# Fitting an antibody to the helices and loops of a MYB transcription factor

How can one antibody surface satisfy acidic side chains, small hydroxyl groups and exposed hydrocarbon all at once? This site on a MYB transcription factor from malvids mixes all three. Its polar groups need partners to replace the water they lose, while its nonpolar patches call for a close fit.

The target sequence, possibly a single domain of the protein, is: MGAPKQKWTQEEESALKSGVIKHGPGKWRTILKDPEFSGVLYLRSNVDLKDKWRNMSVMANGWGSREKSRKCGCDLWTPSFF

The starting antibody Fv is: VH: EVQLVESGGGLVQPGGSLRLSCAASGFIFKVYHMHWVRQAPGKGLEWVGWIYTYEGLIDYADSVKGRFTISADTSKNTAYLQMNSLRAEDTAVYYCARTDMGLNYWGQGTLVTVSS VL: DIQMTQSPSSLSASVGDRVTITCRASQDIKISLAWYQQKPGKAPKLLIYSADNLKSGVPSRFSGSGSGTDFTLTISSLQPEDFATYYCQQSYSGTYTFGQGTKVEIK

Predicted structure:
């Protein structure tokens, strides 16, 4: 269970995004145990989710930042852990 | 290929018991939640419960708690539904299903008829 | 217990019509909603997960929208093979709940 080298699949990325929406950022263990996500993410650790989320938030910024920049500065949901 | 095959359905009297099996293949059994979903004739879908053997977790719908037990044998890649104290309203086709993003793999179903 | 209410219970539409089915949750379920299609004598088939994600292999005429308590399945141009019953299902709580179903008849 060392540092995984596998690229994230589109399904895994979707599962992470959906898991964060459902449980909140930082709830990595909860996401990994969830009926919806546990199978898709079974190769990933808490650290893998945290690091991927950070990278997705920085690179994409748009899924959360688009909401923030859309109209209201609605950054209530936007993760602040990076 | 992911395959799920239910078996064990049949005719049973009220108050009786029946055990259903869901034989699974084509995936790592213990890392997925395995669900039971039922459908009474001419009616909608009703979730029954799930088992997650990797963490040893199980949950049930309120309608079957105390009467139904879900278990699994990971060496046989098989989930089970033990149904006790059966009632007429338990008459249904019983499906097993595997979730990852939604319930995306289903068996063919097995019919349970509870009548005198 | 999260209750899921679908509308309508049934509808008739012509090939080519835009069909809209709604699903309402009794509490906020965020985006934890899936849509299924079931044809007579067959097991259900997953169409959409997480409110708006189209399952691989599902035709692009199907789409989902909504969050919170109100969700919609849309078929942009109804085809003969879309004659079926459709179910929504919440996965927000550890216990899953289905809507009562919407039967789509082609007429």
């Amino acid at each position: 269970m060392g540092a995984p080298k596998q690229k994230w699949t589109q399904e895994e990325e979707s599962a992470l995004k959906s898991g964060v929406i459902k449980h909140g950022p930082g709830k990595w263990r909860t996401i990994l145990k969830d009926p919806e996500f546990s199978g898709v993410l079974y190769l990933r650790s808490n650290v893998d989710l945290k690091d991927k989320w950070r990278n997705m938030s920085v690179m994409a910024n748009g899924w959360g930042s688009r909401e923030k920049s859309r109209k209201c500065g609605c950054d209530l949901w936007t993760p602040s852990f990076f | 290929e992911v395959q799920l095959v239910e078996s064990g359905g049949g005719l049973v009297q009220p108050g009786g018991s029946l055990r259903l099996s869901c034989a699974a293949s084509g995936f790592i059994f213990k890392v997925y939640h395995m669900h039971w979903v039922r459908q009474a004739p001419g009616k909608g879908l009703e979730w029954v419960g799930w088992i997650y053997t990797y963490e040893g977790l199980i949950d049930y719908a309120d309608s079957v708690k105390g009467r139904f037990t879900i278990s699994a044998d990971t060496s046989k890649n098989t989930a089970y539904l033990q149904m006790n104290s059966l009632r007429a309203e338990d008459t249904a086709v019983y499906y097993c299903a595997r979730t990852d993003m939604g319930l995306n793999y289903w068996g063919q179903g097995t019919l349970v008829t509870v009548s005198s | 217990d999260i209750q899921m209410t679908q509308s309508p219970s049934s509808l008739s539409a012509s090939v080519g019509d835009r069909v809209t089915i709604t699903c309402r949750a009794s509490q906020d379920i965020k985006i934890s909603l899936a849509w299924y299609q079931q044809k007579p004598g067959k097991a259900p088939k997953l169409l959409i997960y997480s409110a708006d994600n189209l399952k691989s292999g599902v035709p692009s005429r199907f789409s989902g929208s909504g969050s919170g308590t109100d969700f919609t399945l849309t078929i942009s141009s109804l085809q003969p093979e879309d004659f079926a019953t459709y179910y929504c299902q919440q996965s927000y709580s550890g216990t899953y709940t289905f809507g009562q179903g919407t039967k789509v008849e082609i007429k």

All structures and binding outcomes here are predictions from modelling, not measurements. Antibody residues are marked HC (heavy chain) or LC (light chain) and numbered sequentially along each chain; unmarked residues belong to the target.

## Alanine in place of LC Ser91

In CDR-L3, LC Ser91 packs against and hydrogen-bonds to Glu36, while its backbone bonds to Lys22. What is the predicted consequence for binding?

Improvement. Alanine keeps the packing and the backbone bond. LC Ser32 now bonds to Glu36, LC Asn53 bonds to Ser14, and LC Lys55 forms a salt bridge with Glu11, though HC Tyr52 leaves Ser38. Removing the hydroxyl may free Glu36 for a better partner. This mutant becomes the running best.

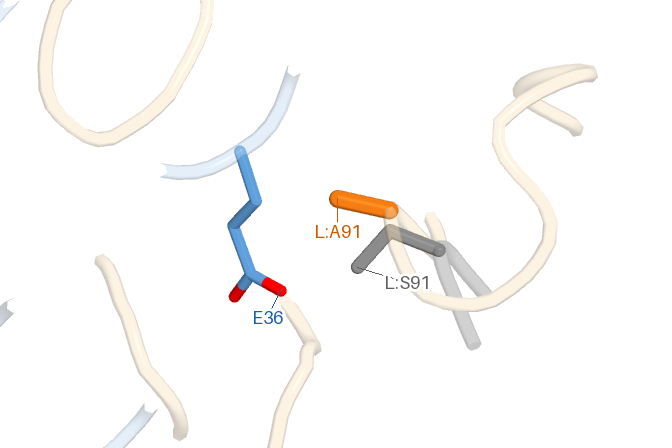
Alanine in place of LC Ser91 near Glu36, with the old side chain gray, the new one orange and target residues blue. Throughout, dashed lines are the polar contacts of just the one model drawn; only those that persist from model to model count as bonds in the text.

## Valine in place of HC Thr99, lysine in place of LC Tyr92

HC Thr99 in CDR-H3 grazes Pro35, Glu36 and Gly39. LC Tyr92 rests against Lys22 and bonds to it through its backbone. Is the pair predicted to be affinity-enhancing, affinity-reducing or affinity-neutral?

Affinity-reducing, and heavily so. No reliable pose emerges. Replacing an aromatic ring with a positive charge beside Lys22 could cause repulsion, but either substitution may be responsible.

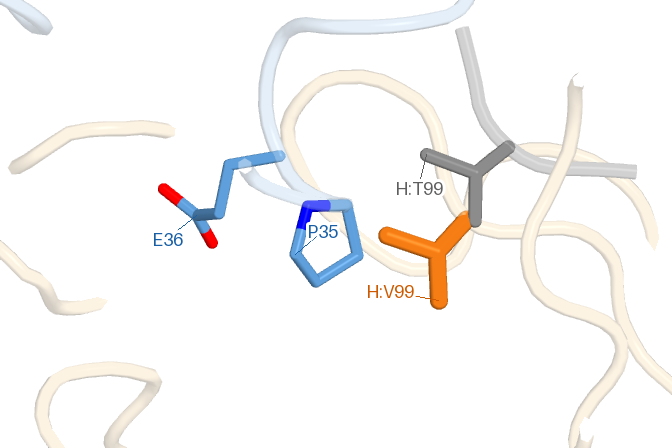
Valine in place of HC Thr99, with Pro35 and Glu36.

## Leucine in place of HC Met101, glutamine in place of both LC Ser32 and LC Lys55

HC Met101 lies against Ala15, Phe37 and Val40. LC Ser32 bonds to Glu36, and LC Lys55 pairs with Glu11. If built, would this mutant be expected to beat the running best?

Probably not; it would fall far short. Leucine keeps the nonpolar contacts and adds others with Glu11 and Glu36. LC Gln32 turns to Ser18 and Lys22, while LC Gln55 finds no steady partner. Losing both original links to the glutamates may outweigh the gains.

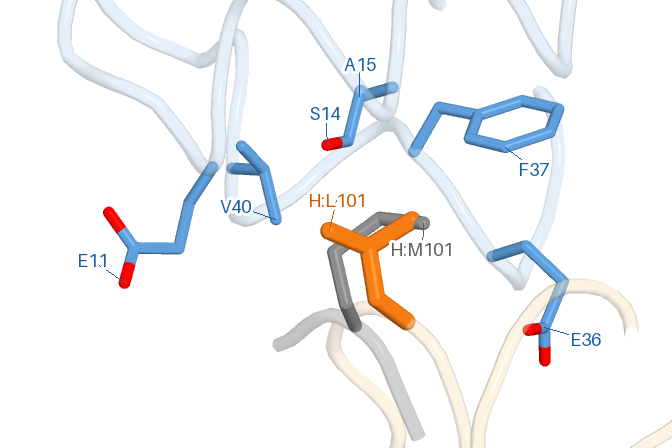
Leucine in place of HC Met101, with Glu11, Ala15, Phe37 and Val40.

## Arginine in place of LC Ser32

LC Ser32, in CDR-L1, offers Glu36 a hydrogen bond from a very short side chain. Which is predicted to bind more strongly, the mutant or the running best?

The running best, by a wide margin. The mutant has no dependable pose. Although arginine complements glutamate in charge, it is probably too bulky here and may also be repelled by Lys22.

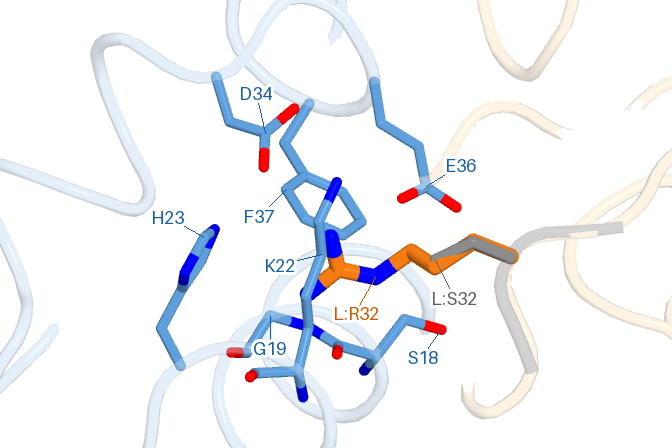
Arginine in place of LC Ser32, overlaid on the earlier pose, with Ser18, Lys22, Glu36 and Phe37.

## Isoleucine in place of HC Val31, glycine in place of HC His33

In CDR-H1, HC Val31 touches Tyr42, while HC His33 covers Pro35 and bonds to Ser38. Could these substitutions cost the binder some of its modelled grip?

Yes, the predicted grip loosens. Isoleucine keeps Tyr42 and adds a backbone bond to Ser38, but glycine scarcely reaches Pro35. HC Tyr52 takes over the histidine's partners, while the light chain loses bonds to Glu36, Glu11 and Lys22. Removing the ring may unsettle the wider interface.

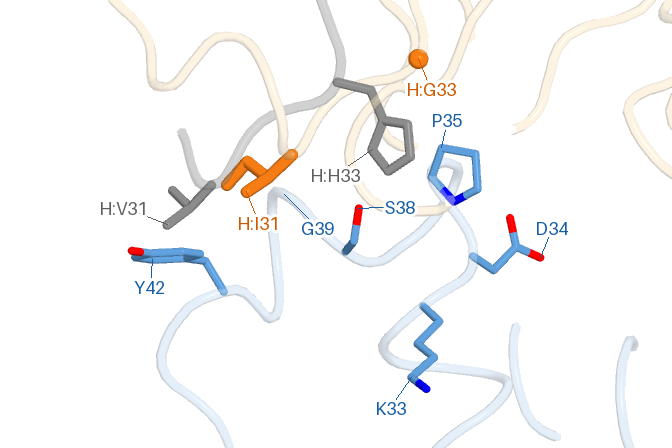
Isoleucine in place of HC Val31 and glycine in place of HC His33, with Pro35, Ser38 and Tyr42.

## Lysine in place of HC Tyr32, arginine in place of LC Ala91

HC Tyr32 packs against Gly39 and Tyr42. LC Ala91 touches Glu36 and makes a backbone bond to Lys22. What verdict describes the predicted effect on binding?

Improvement. Lysine bonds to the backbone of Gly39, and arginine lies against Glu36 without a salt bridge. HC Asn104 and LC Tyr49 engage Glu11 as LC Lys55 releases it, and LC Ser50 bonds to Ser14. The bond from LC position 91 to Lys22 goes. Added positive charge may suit this acidic site, though neither substitution can be credited alone. Both are carried forward.

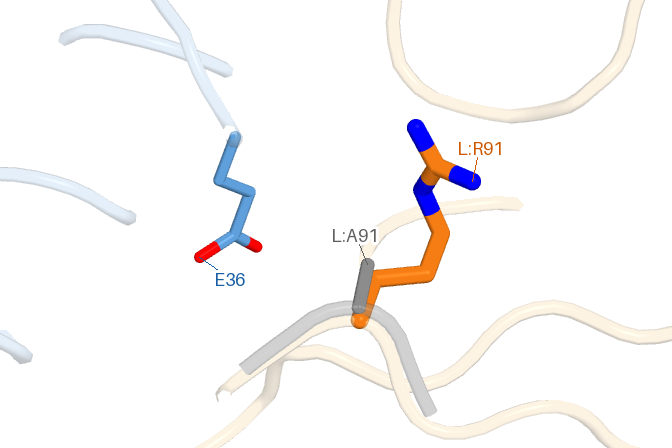
Arginine in place of LC Ala91 near Glu36, with the old binder overlaid on the new pose.

## Proline in place of LC Ser50

LC Ser50, in CDR-L2, hydrogen-bonds to Ser14 on a target helix. Should this substitution be classed as affinity-enhancing, affinity-reducing or affinity-neutral in the model?

Affinity-reducing. Proline only brushes Ser14 and Ser18. LC Tyr49 moves from Glu11 to Glu36, and the heavy chain loses bonds to Gly39 and Glu11. Proline lacks a hydroxyl and restricts the backbone, either of which could explain the predicted decline.

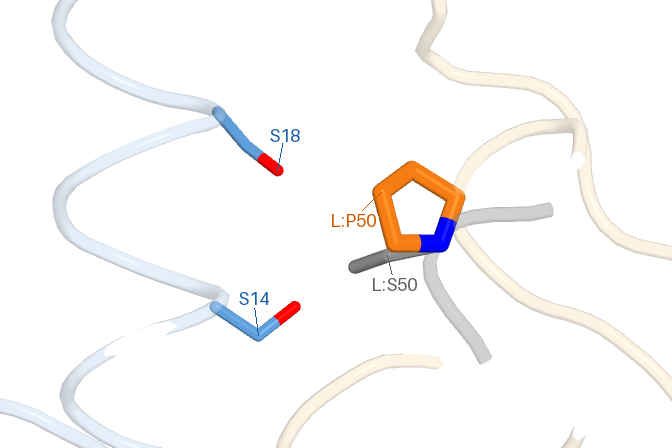
Proline in place of LC Ser50, with Ser14 and Ser18.

## Serine in place of HC Asn104, phenylalanine in place of LC Tyr49, arginine in place of LC Ser50

HC Asn104 bonds to Glu11, and LC Ser50 to Ser14. The framework residue LC Tyr49 bonds to Gln10 and packs against Glu11 and Ser14. Would this mutant be expected to outperform the running best?

Probably not; it would trail badly. The model cannot place it with confidence. Altering all these hydrogen-bonding groups while adding a bulky arginine plausibly spoils the fit against the helix.

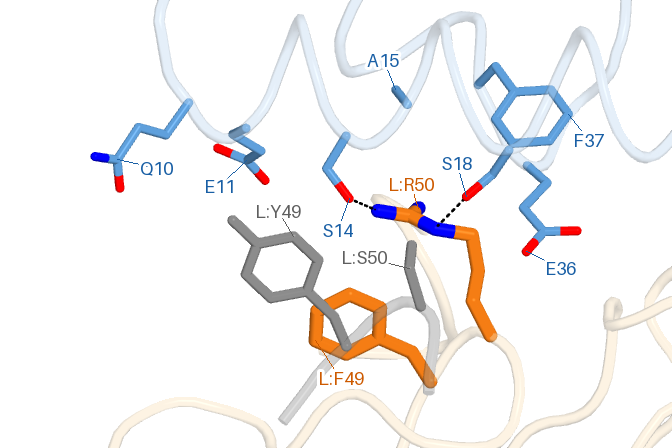
Arginine in place of LC Ser50 and phenylalanine in place of LC Tyr49, with Gln10, Glu11, Ser14 and Ser18.

## Threonine in place of HC Val31, tyrosine in place of LC Asn53, arginine in place of LC Tyr96

HC Val31 contacts Tyr42. LC Asn53 skims Gln10 and Ser14, and LC Tyr96 skims Pro35 and Glu36. How does the mutant rank against the running best in predicted binding?

They look equivalent. Threonine keeps Tyr42, the new tyrosine spreads across Gln10, Ser14 and Lys17, and arginine remains marginal. The extra packing may be offset by lost heavy-chain bonds to Gly39 and Glu11. The running best stays.

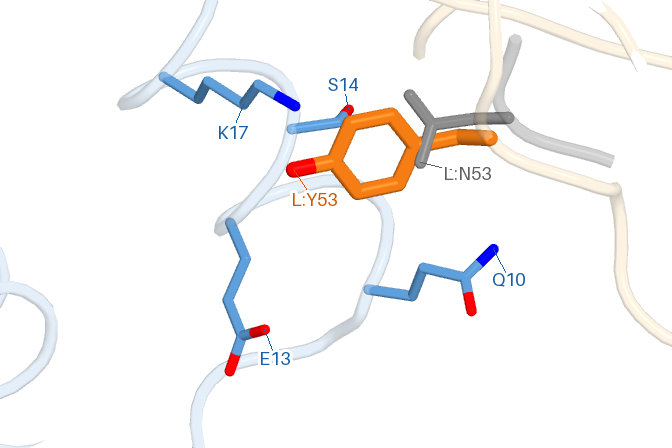
Tyrosine in place of LC Asn53, with Gln10, Ser14 and Lys17.

## Glutamine in place of LC Tyr96

LC Tyr96, in CDR-L3, makes only glancing contact with Pro35 and Glu36. Could this substitution weaken the modelled grip?

No, it stays about as before. Glutamine just reaches Pro35. LC Arg91 gains a bond to the Glu36 backbone, while HC Asn104 loses Glu11. The ring apparently contributes little here, and the tie leaves tyrosine in place.

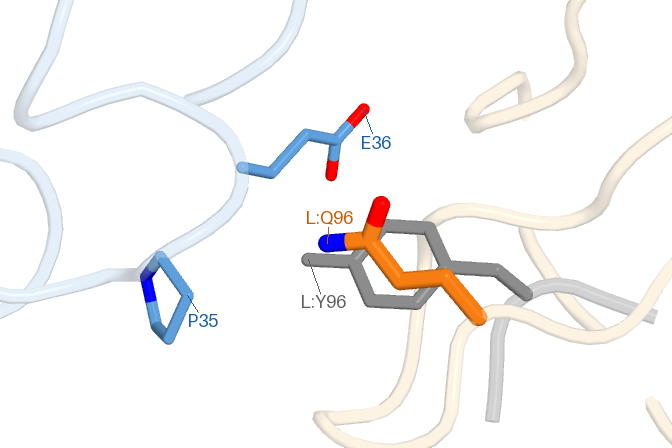
Glutamine in place of LC Tyr96, with Pro35 and Glu36.

## Lysine in place of HC His33, glycine in place of LC Ile31, tryptophan in place of LC Tyr96

HC His33 contacts Pro35 and Ser38, LC Ile31 packs against Ser18 and Ile21, and LC Tyr96 lies at the fringe of Pro35 and Glu36. What happens to predicted binding?

Decline, and a steep one. No trustworthy pose is found. Glycine strips away a hydrophobic contact and lysine replaces the ring over Pro35. Either could be costly, as could the bulk of tryptophan.

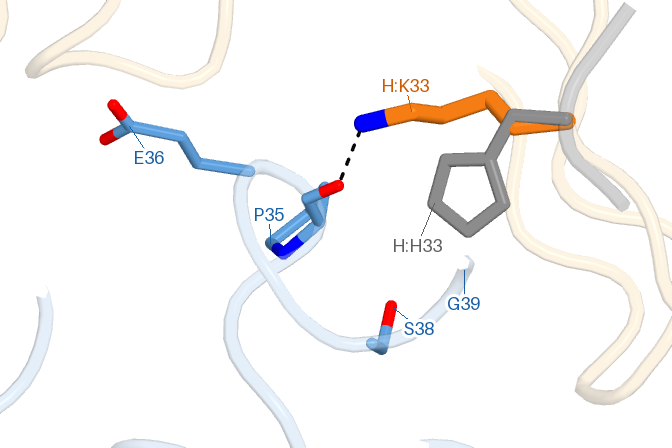
Lysine in place of HC His33, with Pro35, Glu36, Ser38 and Gly39.

## Phenylalanine in place of HC Asp100

HC Asp100, in CDR-H3, sits close to the like charge of Glu11. Is this substitution predicted to enhance, reduce or preserve affinity?

It is predicted to reduce affinity sharply. Phenylalanine packs against Val40, but the pose shifts. LC Arg91 gains a salt bridge to Glu36, while the heavy chain loses contacts with Tyr42, Gly39 and Glu11. Fitting in the ring seems to cost more than removing the repulsion saves.

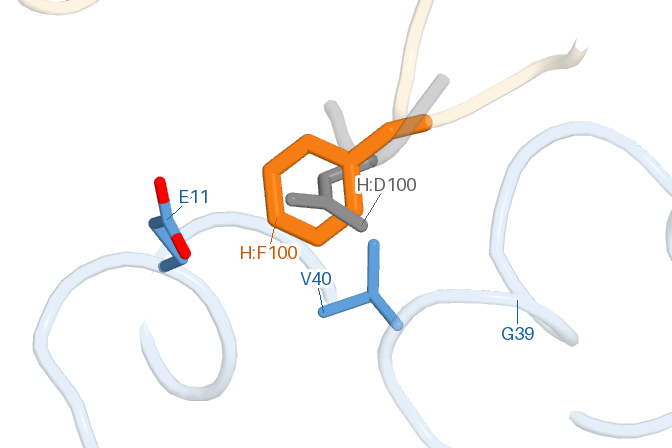
Phenylalanine in place of HC Asp100, with Glu11, Gly39 and Val40.

## Histidine in place of HC Tyr52, serine in place of HC Thr99, threonine in place of LC Asn53

HC Tyr52, in CDR-H2, rests on Ser38. HC Thr99 has no steady partner, and LC Asn53 grazes Gln10 and Ser14. If built, would this mutant be expected to beat the running best?

Most likely, yes. Threonine packs against Gln10, histidine eases away from Ser38, and serine stays clear of the target. LC Tyr96 gains a bond to the Glu36 backbone, while HC Asn104 loses Glu11. These modest changes do not clearly explain the gain. All three substitutions join the running best.

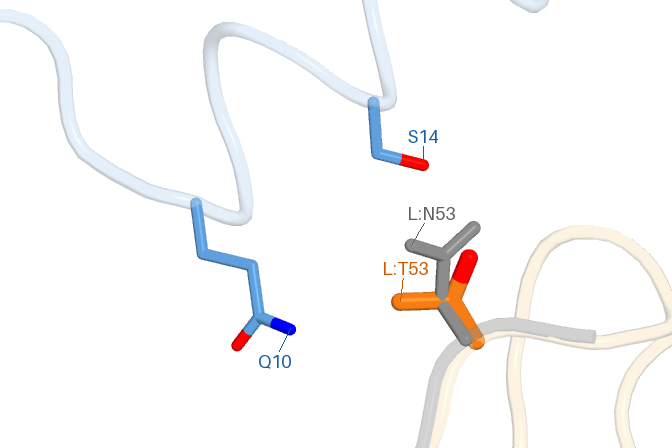
Threonine in place of LC Asn53, with Gln10 and Ser14.

## Arginine in place of HC Lys32

HC Lys32 lies against Gly39 and bonds to its backbone. Which is predicted to bind more strongly, the mutant or the running best?

Neither; they look equivalent. Arginine keeps the bond, though not the packing. Both long, positive side chains can donate to a backbone carbonyl, which probably explains the tie. Lysine is retained.

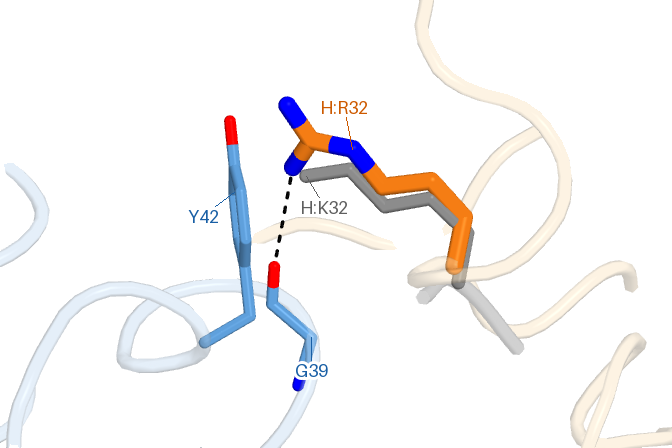
Arginine in place of HC Lys32, with Gly39 and Tyr42.

## Tyrosine in place of LC Ser56, arginine in place of LC Tyr96

LC Ser56 is just within reach of Gln10, and LC Tyr96 now bonds to the Glu36 backbone. Could the pair cost the binder any of its predicted grip?

No, it holds roughly steady. Both new side chains make only faint contact. LC Arg91 takes over the backbone bond and adds a salt bridge to Glu36, perhaps compensating for the loss. Neither substitution is kept.

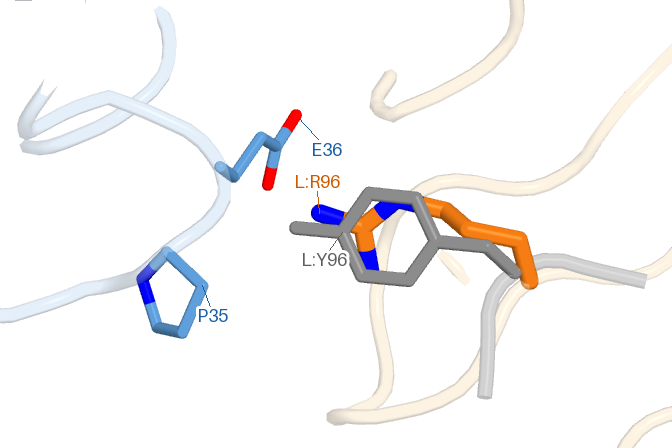
Arginine in place of LC Tyr96, with Pro35 and Glu36.

## Leucine in place of LC Lys30, glutamate in place of LC Ser32, glycine in place of LC Tyr49

LC Lys30 packs against Ile21, LC Ser32 bonds to Glu36, and LC Tyr49 covers Glu11 and Ser14. Which verdict sums up the predicted change in binding?

Decline, by a large margin. Leucine moves to Lys22, glutamate brings a like charge beside Glu36, and glycine makes no lasting contact. LC Ser50 and LC Tyr96 also lose their hydrogen bonds. Repulsion and the missing ring probably outweigh the heavy chain's new contacts.

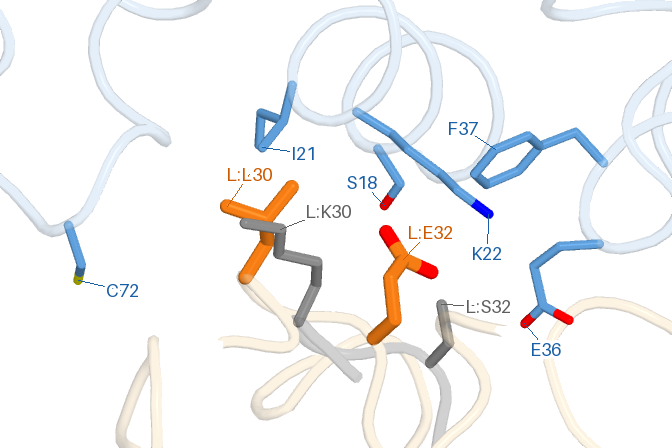
Glutamate in place of LC Ser32 and leucine in place of LC Lys30, with Ile21, Lys22 and Glu36.

## Phenylalanine in place of HC Trp50, valine in place of LC Ser32

HC Trp50 packs against Pro35, and LC Ser32 bonds to Glu36. Does the model class this pair as affinity-enhancing, affinity-reducing or affinity-neutral?

Affinity-reducing. Phenylalanine still meets Pro35, but valine touches Glu36 without bonding to it. LC Tyr96 loses its bond too, LC Ser50 switches from Ser14 to Ser18, and LC Arg91 gains a salt bridge to Glu36. The missing hydroxyl is a likely cause, though the smaller ring may contribute.

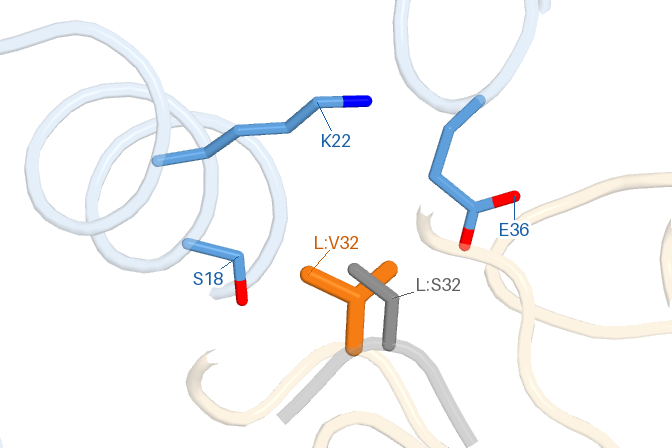
Valine in place of LC Ser32, with Ser18, Lys22 and Glu36.

## Asparagine in place of LC Ser32

Here the serine that bonds to Glu36 gives way to a somewhat larger polar residue. Would this mutant be expected to beat the running best?

Probably not; it would fall short. Asparagine bonds to Ser18 and merely packs against Glu36. Polarity alone seems insufficient, and serine's short reach may be what positions the bond to the glutamate.

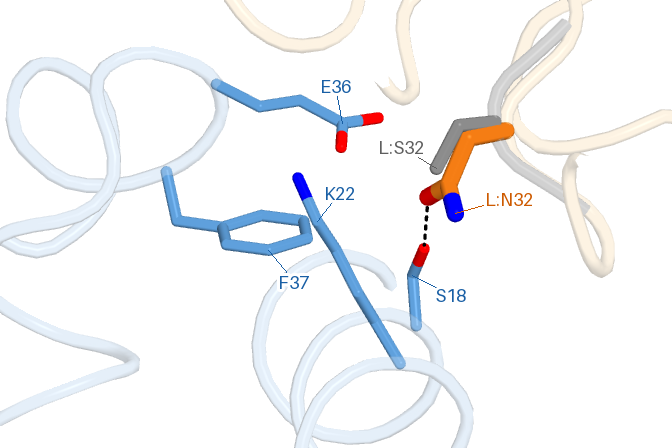
Asparagine in place of LC Ser32, with Ser18, Lys22, Glu36 and Phe37.

## What this target wants from a binder

The overall best design carries HC Lys32, HC His52, HC Ser99, LC Thr53 and LC Arg91. It has a confidently modelled interface and is predicted to bind far better than the starting antibody.

Its sequence is: VH: EVQLVESGGGLVQPGGSLRLSCAASGFIFKVKHMHWVRQAPGKGLEWVGWIHTYEGLIDYADSVKGRFTISADTSKNTAYLQMNSLRAEDTAVYYCARSDMGLNYWGQGTLVTVSS VL: DIQMTQSPSSLSASVGDRVTITCRASQDIKISLAWYQQKPGKAPKLLIYSADTLKSGVPSRFSGSGSGTDFTLTISSLQPEDFATYYCQQRYSGTYTFGQGTKVEIK

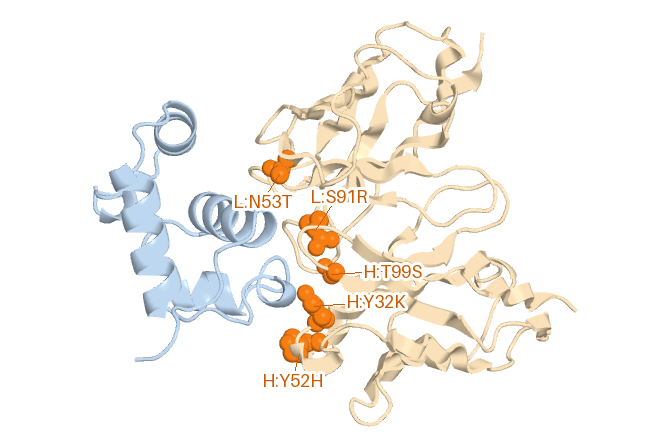
The whole final complex, with the target pale blue, the binder pale orange and side chains that differ from the start as orange spheres.

The predictions favor small hydroxyl side chains at LC Ser32, facing Glu36, and LC Ser50, facing Ser14. Every mutant that replaces either one fares worse. They also favor arginine at LC position 91 beside Glu36, together with lysine or arginine at HC position 32 for the Gly39 backbone.

Around these polar contacts, the preferred models keep rings at HC His33 and HC Trp50 on Pro35, LC Tyr49 on Glu11 and Ser14, and LC Tyr92 on Lys22. Nonpolar HC Met101 meets Ala15, Phe37 and Val40, and LC Ile31 meets Ile21. These positions are changed only in combinations, so their individual worth is less certain. LC position 96 is more forgiving, tolerating glutamine and, in combinations, arginine.

The predictions argue against bulk or negative charge at LC position 32, proline at LC position 50, phenylalanine in place of HC Asp100, and glycine where a side chain packs against the target. A new salt bridge or a relieved repulsion seems to help only if the surrounding fit survives.